Mutating a minibinder against a Hymenobacter STAS/SEC14 domain-containing protein

The target, a STAS/SEC14 domain-containing protein from Hymenobacter: MSVAPLLPIYFENGAGRILENASGRYLYLKWSANERDTETFRALLNHVARALVRHKWSKVLAIQQVMQPLNEEELNWMLQEWLPHAMHEAGYRHGAIVLPHQVDARLTTSQLTNKAQQQAMNYQTFEEETEAATWLMHQPD

The starting binder, 88 residues long: NSERLRRLIALLFQVYREQIEATNLTVEDYRDMFRRARGDSGYESEEEREAAEQRYIQQQLADQERQKRRIFRQFEEMLEAILEQYDD

The two are predicted to dock like this:
């Protein structure tokens, strides 16, 4: 079940959508099943970072169930550019990920989260959205 | 092919091992985390601070155990999924 049926949409493109959960102080990021290019991928995540900075929020709930696998370029850019920026500028620290169904996508997502912990990012992965949201809300702001 | 299967399984085990290593923090690690965060502490006494610290550590240890169980279940599911792709 989804925890975000009536949240306001902050941004949407072909890669996904970002909703704002003010009561939980987190962004709800739902990835689409679409194939995506680099520009669309980066635009989505840059808007995540901008919203985190504006709100001074540290939490993202990412729904990746139908998401296409991260490719090497996307993984490297997230680790080298996007994540350090979001962590430094907004204090982004806690990410709850609802894992992709595809095995390849699950493996690359796990590679991302493992490498992100080397930067003190707290990612955890889940099979279901409700469990992920519950865990995320229990994390420090 | 069998080489591709072997590589996927090796990657799965590598990912699993790294997840466990990243998750398996110590009491001292959690204590350090608590103390670094208390730069603007609102605690009235050392007793109050120590009680809050112990509650934090116990909560983190319990969360760690739940997290390890999730990681293992996810590992099992991925292993089964990989084997099903090559079971034909």

The site is a target helix running from about V103 to Q119, plus the strand from N122 to F126. The binder's first helix lays L11 and L12 against target L107 and reaches along to N114 and Q117. Its third helix meets the strand through Q67, R70 and Q74, and touches the start of the target helix through M78 and I82. None of these binders has been made or tested, so every structure and binding effect here is a prediction. All mutations are in the binder.

The first mutant, D63N with E77Q, is flagged as probably looser than the starting design. In the third helix, D63 only grazes target Q124 and W135, and E77 sits near the like-charged target E127. Removing that repulsion sounds helpful, but the mutant has no reliable docked structure, so the contacts cannot explain the drop.

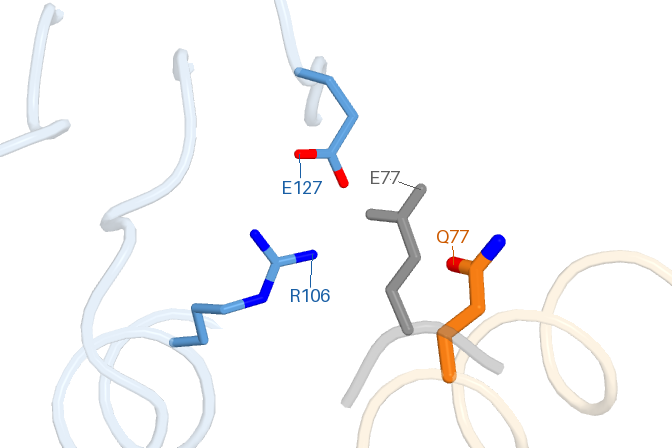
E77Q near target R106 and E127, with the old side chain gray, the new one orange and target residues blue. The close-ups each come from a single predicted structure, whose polar contacts are dashed; only those that persist from model to model count as bonds in the text.

Binding, given A22N, is predicted to rise. The alanine in the first helix simply rests against target Q117. Asparagine keeps that contact and adds hydrogen bonds to Q117 and the backbone of target N114, so the longer reach and polar tip plausibly account for the gain. This becomes the running best.

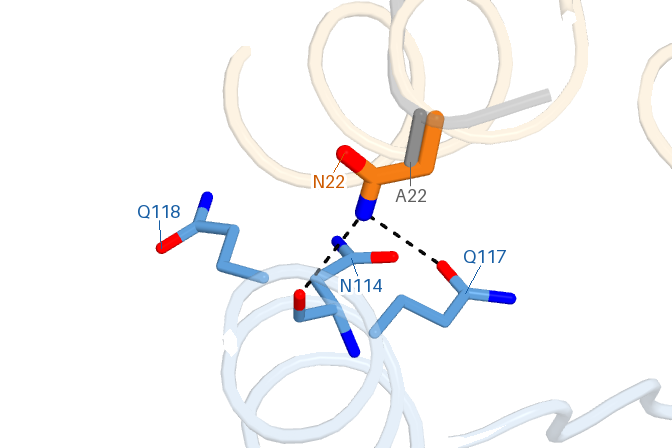
A22N with target N114, Q117 and Q118.

Within the binder, E18K with R70K sharply decreases predicted affinity. Lysine at 18 still leans on target N114 but lacks the glutamate's hydrogen bond to it. Lysine at 70 keeps a hydrogen bond to the target T125 backbone but leaves F126. Binder Q67 and Q74 also lose contacts, and the damage cannot be assigned to either mutation.

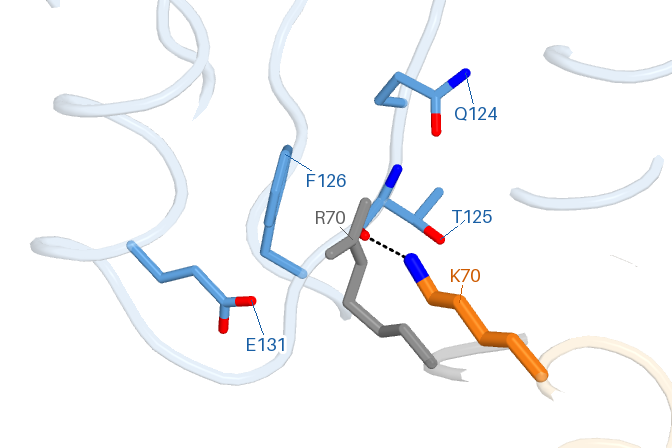
R70K with target Q124, T125, F126 and E131.

Given V15F, the model expects greatly diminished binding. V15, in the first helix, sits against target S110 while its backbone hydrogen-bonds to N114. No dependable binding mode emerges with phenylalanine. My inference is that the helices lie too close here to admit a ring.

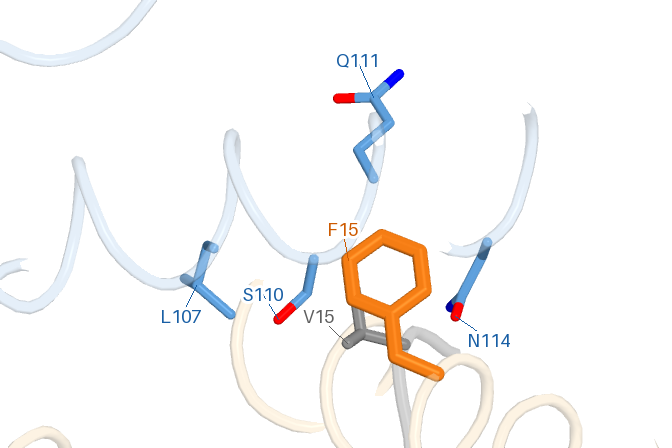
V15F with target L107, S110, Q111 and N114.

It seems that Q19N with N22D is very unfavorable to predicted binding, and the model cannot place the mutant with confidence. Binder Q19 makes only glancing contacts, whereas N22 hydrogen-bonds to target Q117 and the N114 backbone. Aspartate has the same shape as asparagine but is charged and cannot donate a hydrogen bond, making it the likelier, though unproven, culprit.

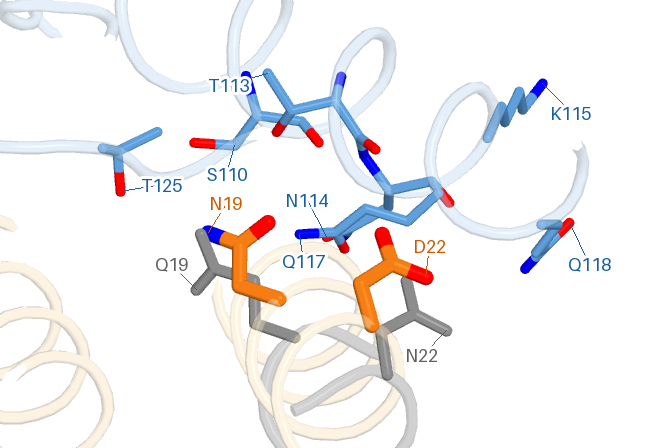
N22D and Q19N laid onto the earlier pose, with target S110, N114, Q117 and T125.

The V15Y mutant is set against the running best, and its computed binding is far inferior. As with phenylalanine, no trustworthy complex replaces the valine's fit against target S110 and N114. Adding a hydroxyl rescues nothing, which again suggests that bulk is the problem.

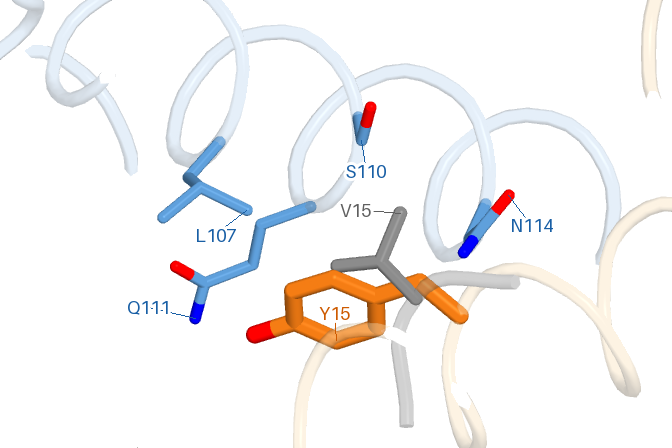
V15Y with target L107, S110, Q111 and N114.

Q59L with Q60R is flagged as probably tighter than the running best. Neither glutamine, early in the third helix, holds a lasting contact with the target. Nor does the leucine, but the long arginine reaches target Q139 and hydrogen-bonds to it. That may be the benefit, although neither mutation is tried alone. Both are kept.

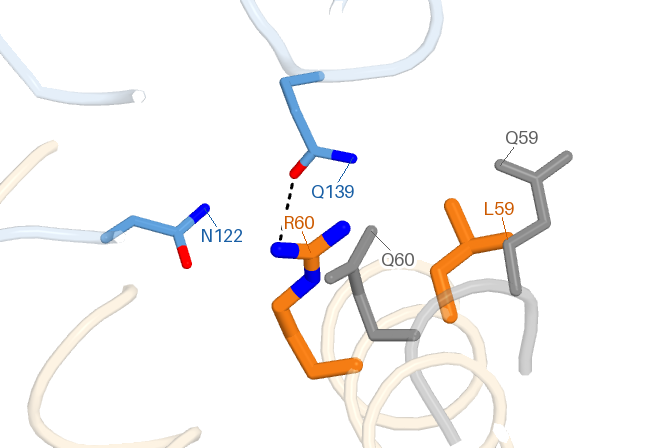
Q60R and Q59L with target N122 and Q139.

With M78A, binding is predicted to rise. The methionine, late in the third helix, lies against target V103, R106 and L107, while alanine just brushes the first two. Lost packing does not explain a gain, though the smaller side chain might let the helices settle more comfortably. The alanine stays.

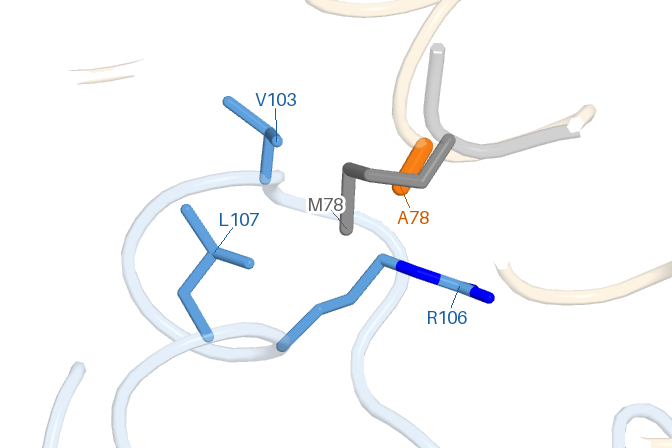
M78A with target V103, R106 and L107.

On its own, D63N decreases the binder's predicted affinity. By now the aspartate hydrogen-bonds to target Q124 and W135, and asparagine holds neither. Binder Q67 also loses its hydrogen bond to Q124, and R70 its salt bridge to target E131. In this pose, the carboxylate appears to steady the neighboring polar contacts.

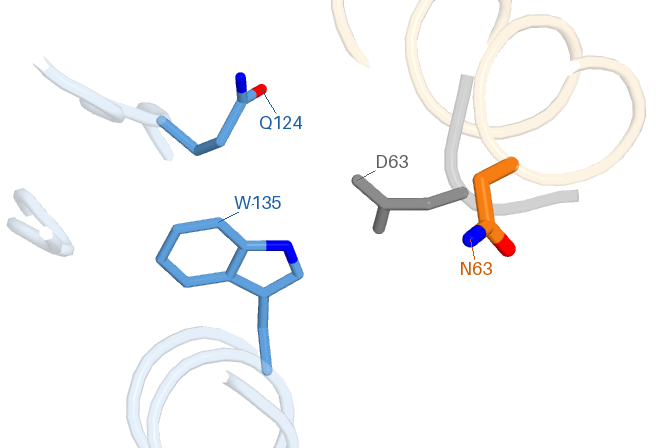
D63N with target Q124 and W135.

Given Q19N and Q85R, the model expects essentially unaltered binding. Position 19 trades a hydrogen bond to target T125 for one to N114. Near the binder's end, position 85 goes from skimming target V103 to a salt bridge with D104. Binder N22 rearranges its hydrogen bonds and M33 meets target A120, all for no net gain, so neither mutation is kept. Since Q19N is tolerated here, suspicion for the earlier drop falls further on N22D.

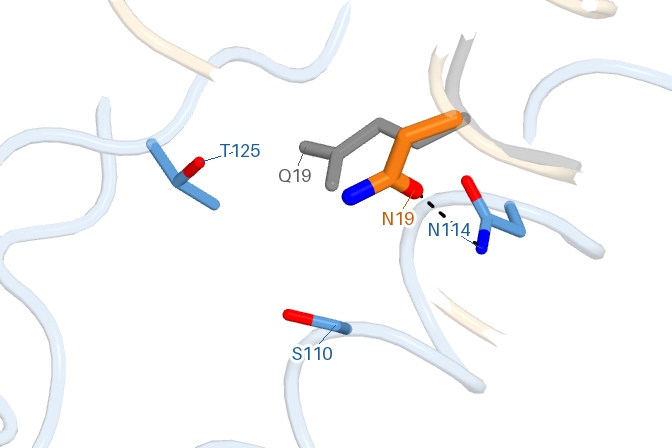
Q19N with target S110, N114 and T125.

D63N with F72E seems unfavorable to predicted binding. Position 63 again gives up its hydrogen bonds to target Q124 and W135, and binder Q74 slips off target E127. Position 72 has no stable target contact either way. Because D63N alone already costs binding, this says little about F72E.

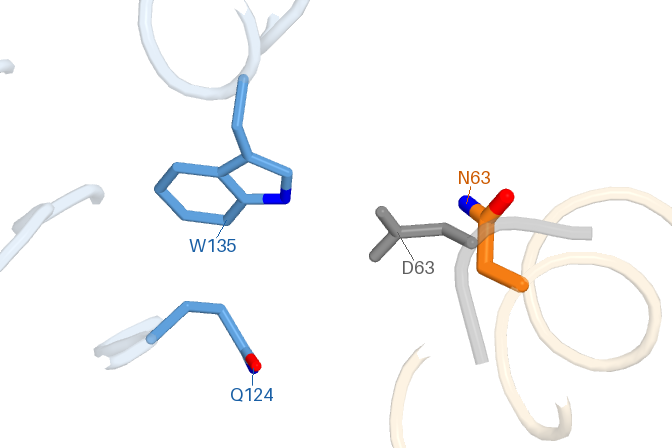
D63N with target Q124 and W135.

Set against the running best, the mutant with I20R and R70G has superior computed binding. Position 20 stays off the target, and glycine surrenders the arginine's hydrogen bond to target Q124, packing against F126 and salt bridge to E131. But the whole binder shifts. Its D63 and Q74 lose contacts, while in the first helix L8 meets target D104, V15 meets Q111, and E18 forms a salt bridge with K115. The new seating presumably outweighs the losses, whichever mutation causes it. Both carry forward.

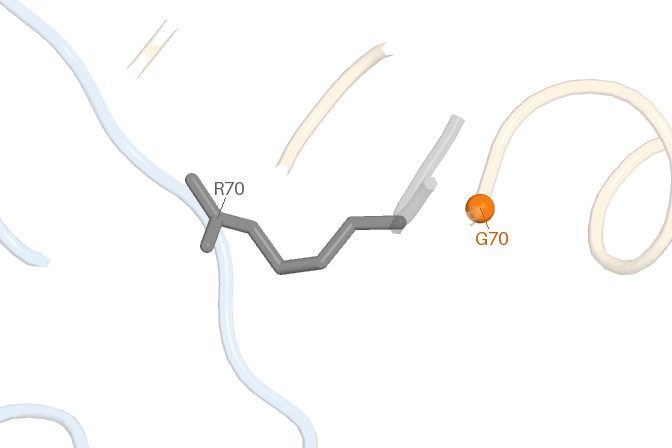
R70G, with the old binder laid onto the new pose and no target residue close enough to draw.

L59E with Q85Y is flagged as probably looser than the running best. L59 now rests on target P140, and glutamate does too, though a charged side chain is probably a poorer partner for proline's ring. Tyrosine loses Q85's faint contact with target V103 and D104. Binder R38 and R55 gain packing and Q67 loses some, leaving the cause uncertain.

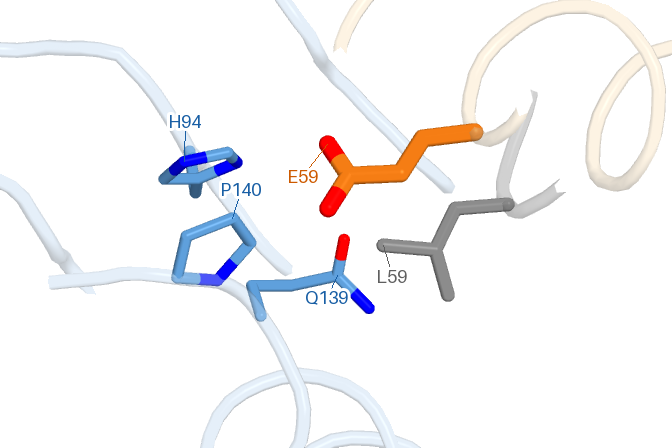
L59E with target H94, Q139 and P140.

Binding, given Q85R alone, is predicted to stay level. Arginine again turns a marginal contact into a salt bridge with target D104. Such pairs at the edge of an interface compete with water and often add little, which may be the case here. The glutamine remains.

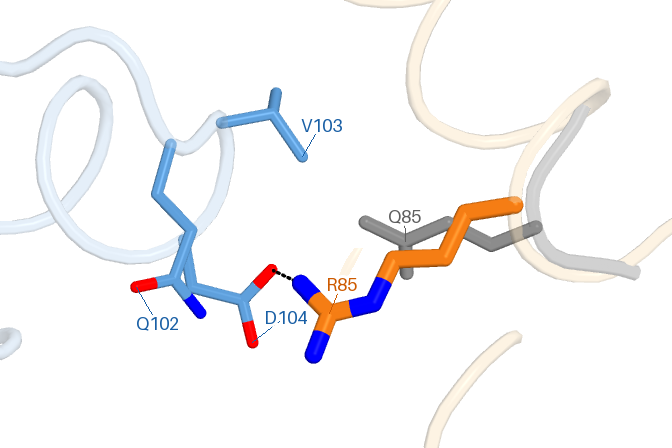
Q85R with target Q102, V103 and D104.

Within the binder, N22L with D63N increases predicted affinity. Leucine swaps the hydrogen bonds at 22 for packing against target N114 and Q117. Position 63 leaves target W135 and hydrogen-bonds to Q124 and the Y123 backbone, helped perhaps by an amide's ability to both donate and accept. Binder R60 lets go of target Q139, but M33 gains target Q118, R38 gains R93, and Y56 bonds to the A120 backbone. D63N hurt before the binder shifted, so either it suits the new setting or leucine more than pays for it. Both are kept.

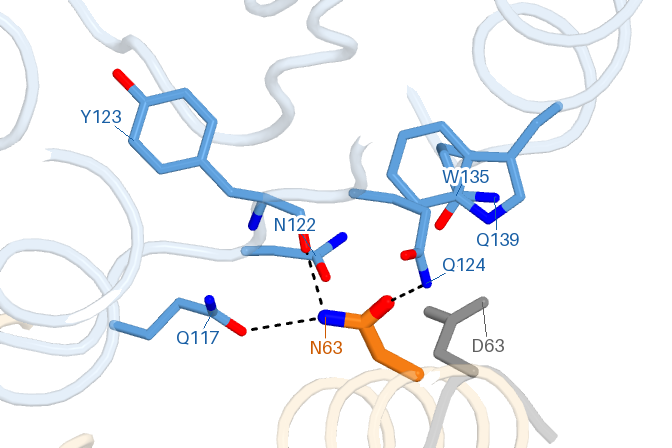
D63N with target Q117, Y123, Q124 and W135.

Given R60K, the model expects diminished binding. The arginine now hydrogen-bonds to the target Q117 backbone and lies against N122, whereas lysine bonds to the M121 backbone instead. Binder M33 and Y56 both lose target A120. The charge is unchanged, so arginine's reach and broad, flat tip are probably what matter.

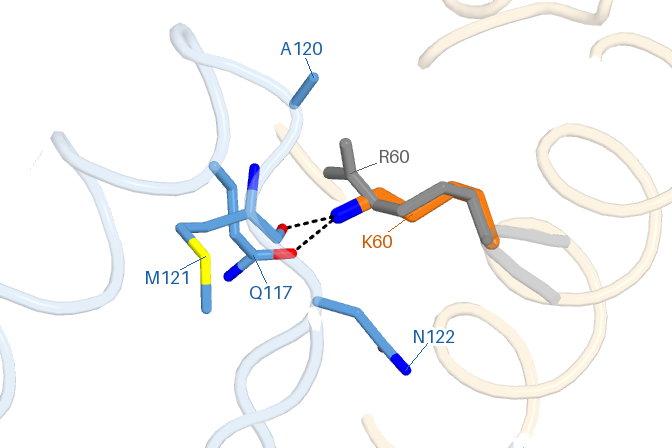
R60K with target Q117, A120, M121 and N122.

It seems that E21Q with L22R is strongly unfavorable to predicted binding. Position 21 loses only a slight brush with target Q118. Arginine at 22 keeps the leucine's partners and adds Q118, and V15 gains target L107, but M33 and Y56 again come off A120. Together with the N22D result, this hints that position 22 dislikes charge, though both tests include a second mutation.

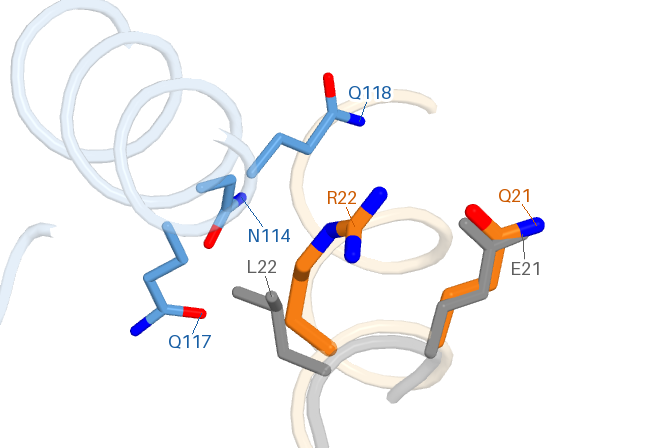
L22R and E21Q with target N114, Q117 and Q118.

The mutant with Q19S and M33L is set against the running best, and its computed binding is far inferior, with no convincing docked arrangement. Q19 hardly reaches target S110 and N114, while M33, in the second helix, nestles against Q118 and A120. Shorter, branched leucine may not fit as flexible methionine does, but serine could also weaken the first helix.

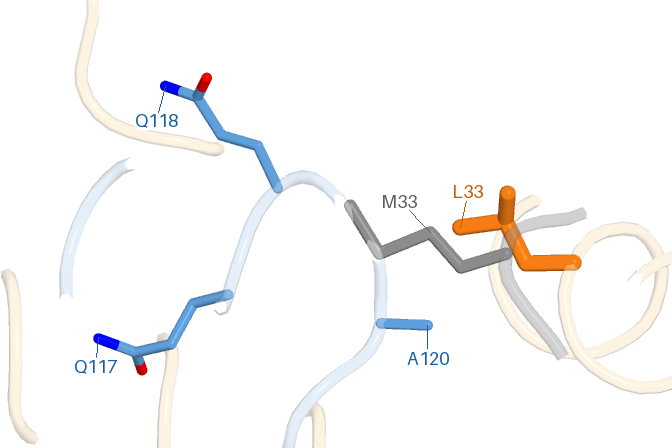
M33L laid onto the earlier pose, with target Q117, Q118 and A120.

The best design overall carries I20R, A22L, Q59L, Q60R, D63N, R70G and M78A. It is predicted to bind far better than the start, with a confidently modelled interface.

Its sequence: NSERLRRLIALLFQVYREQRELTNLTVEDYRDMFRRARGDSGYESEEEREAAEQRYIQLRLANQERQKRGIFRQFEEALEAILEQYDD

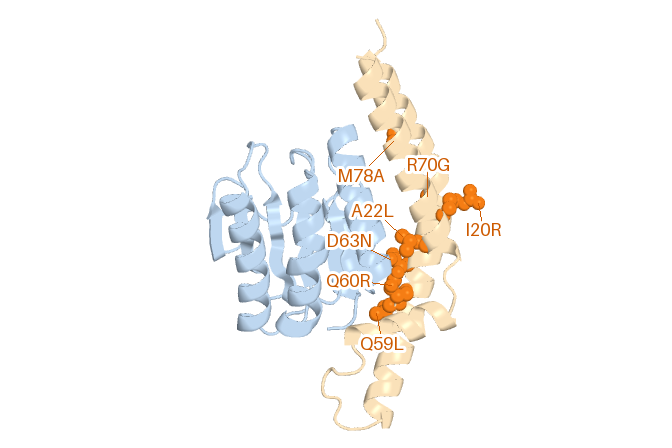
The final complex, with the target pale blue, the binder pale orange and side chains that differ from the start as orange spheres.

Along the target helix, the predictions favor a close, mostly nonpolar fit. Binder L11 and L12 cover target L107, A81 and I82 meet V103, and a compact valine at 15 fits against S110 and Q111. Position 22 does well with neutral asparagine or leucine beside target N114 and Q117, and position 78 with alanine rather than methionine. Flanking salt bridges join binder R4 to target D104 and binder E18 to target K115.

Around the target's loop and strand, they favor methionine at 33 and tyrosine at 56 against A120, leucine at 59 on P140, and arginine at 60 reaching the Q117 backbone. Binder N63 and R66 supply hydrogen bonds to the strand, and R66 also pairs with target E131, though the best choice at 63 may depend on the pose.

They argue against aromatic rings at 15 and lysine at 60, and, less certainly, against charge at 22, lysine at 18 and leucine at 33. An extra salt bridge from position 85 brings no predicted benefit, so judge each new contact by what happens to the rest of the interface.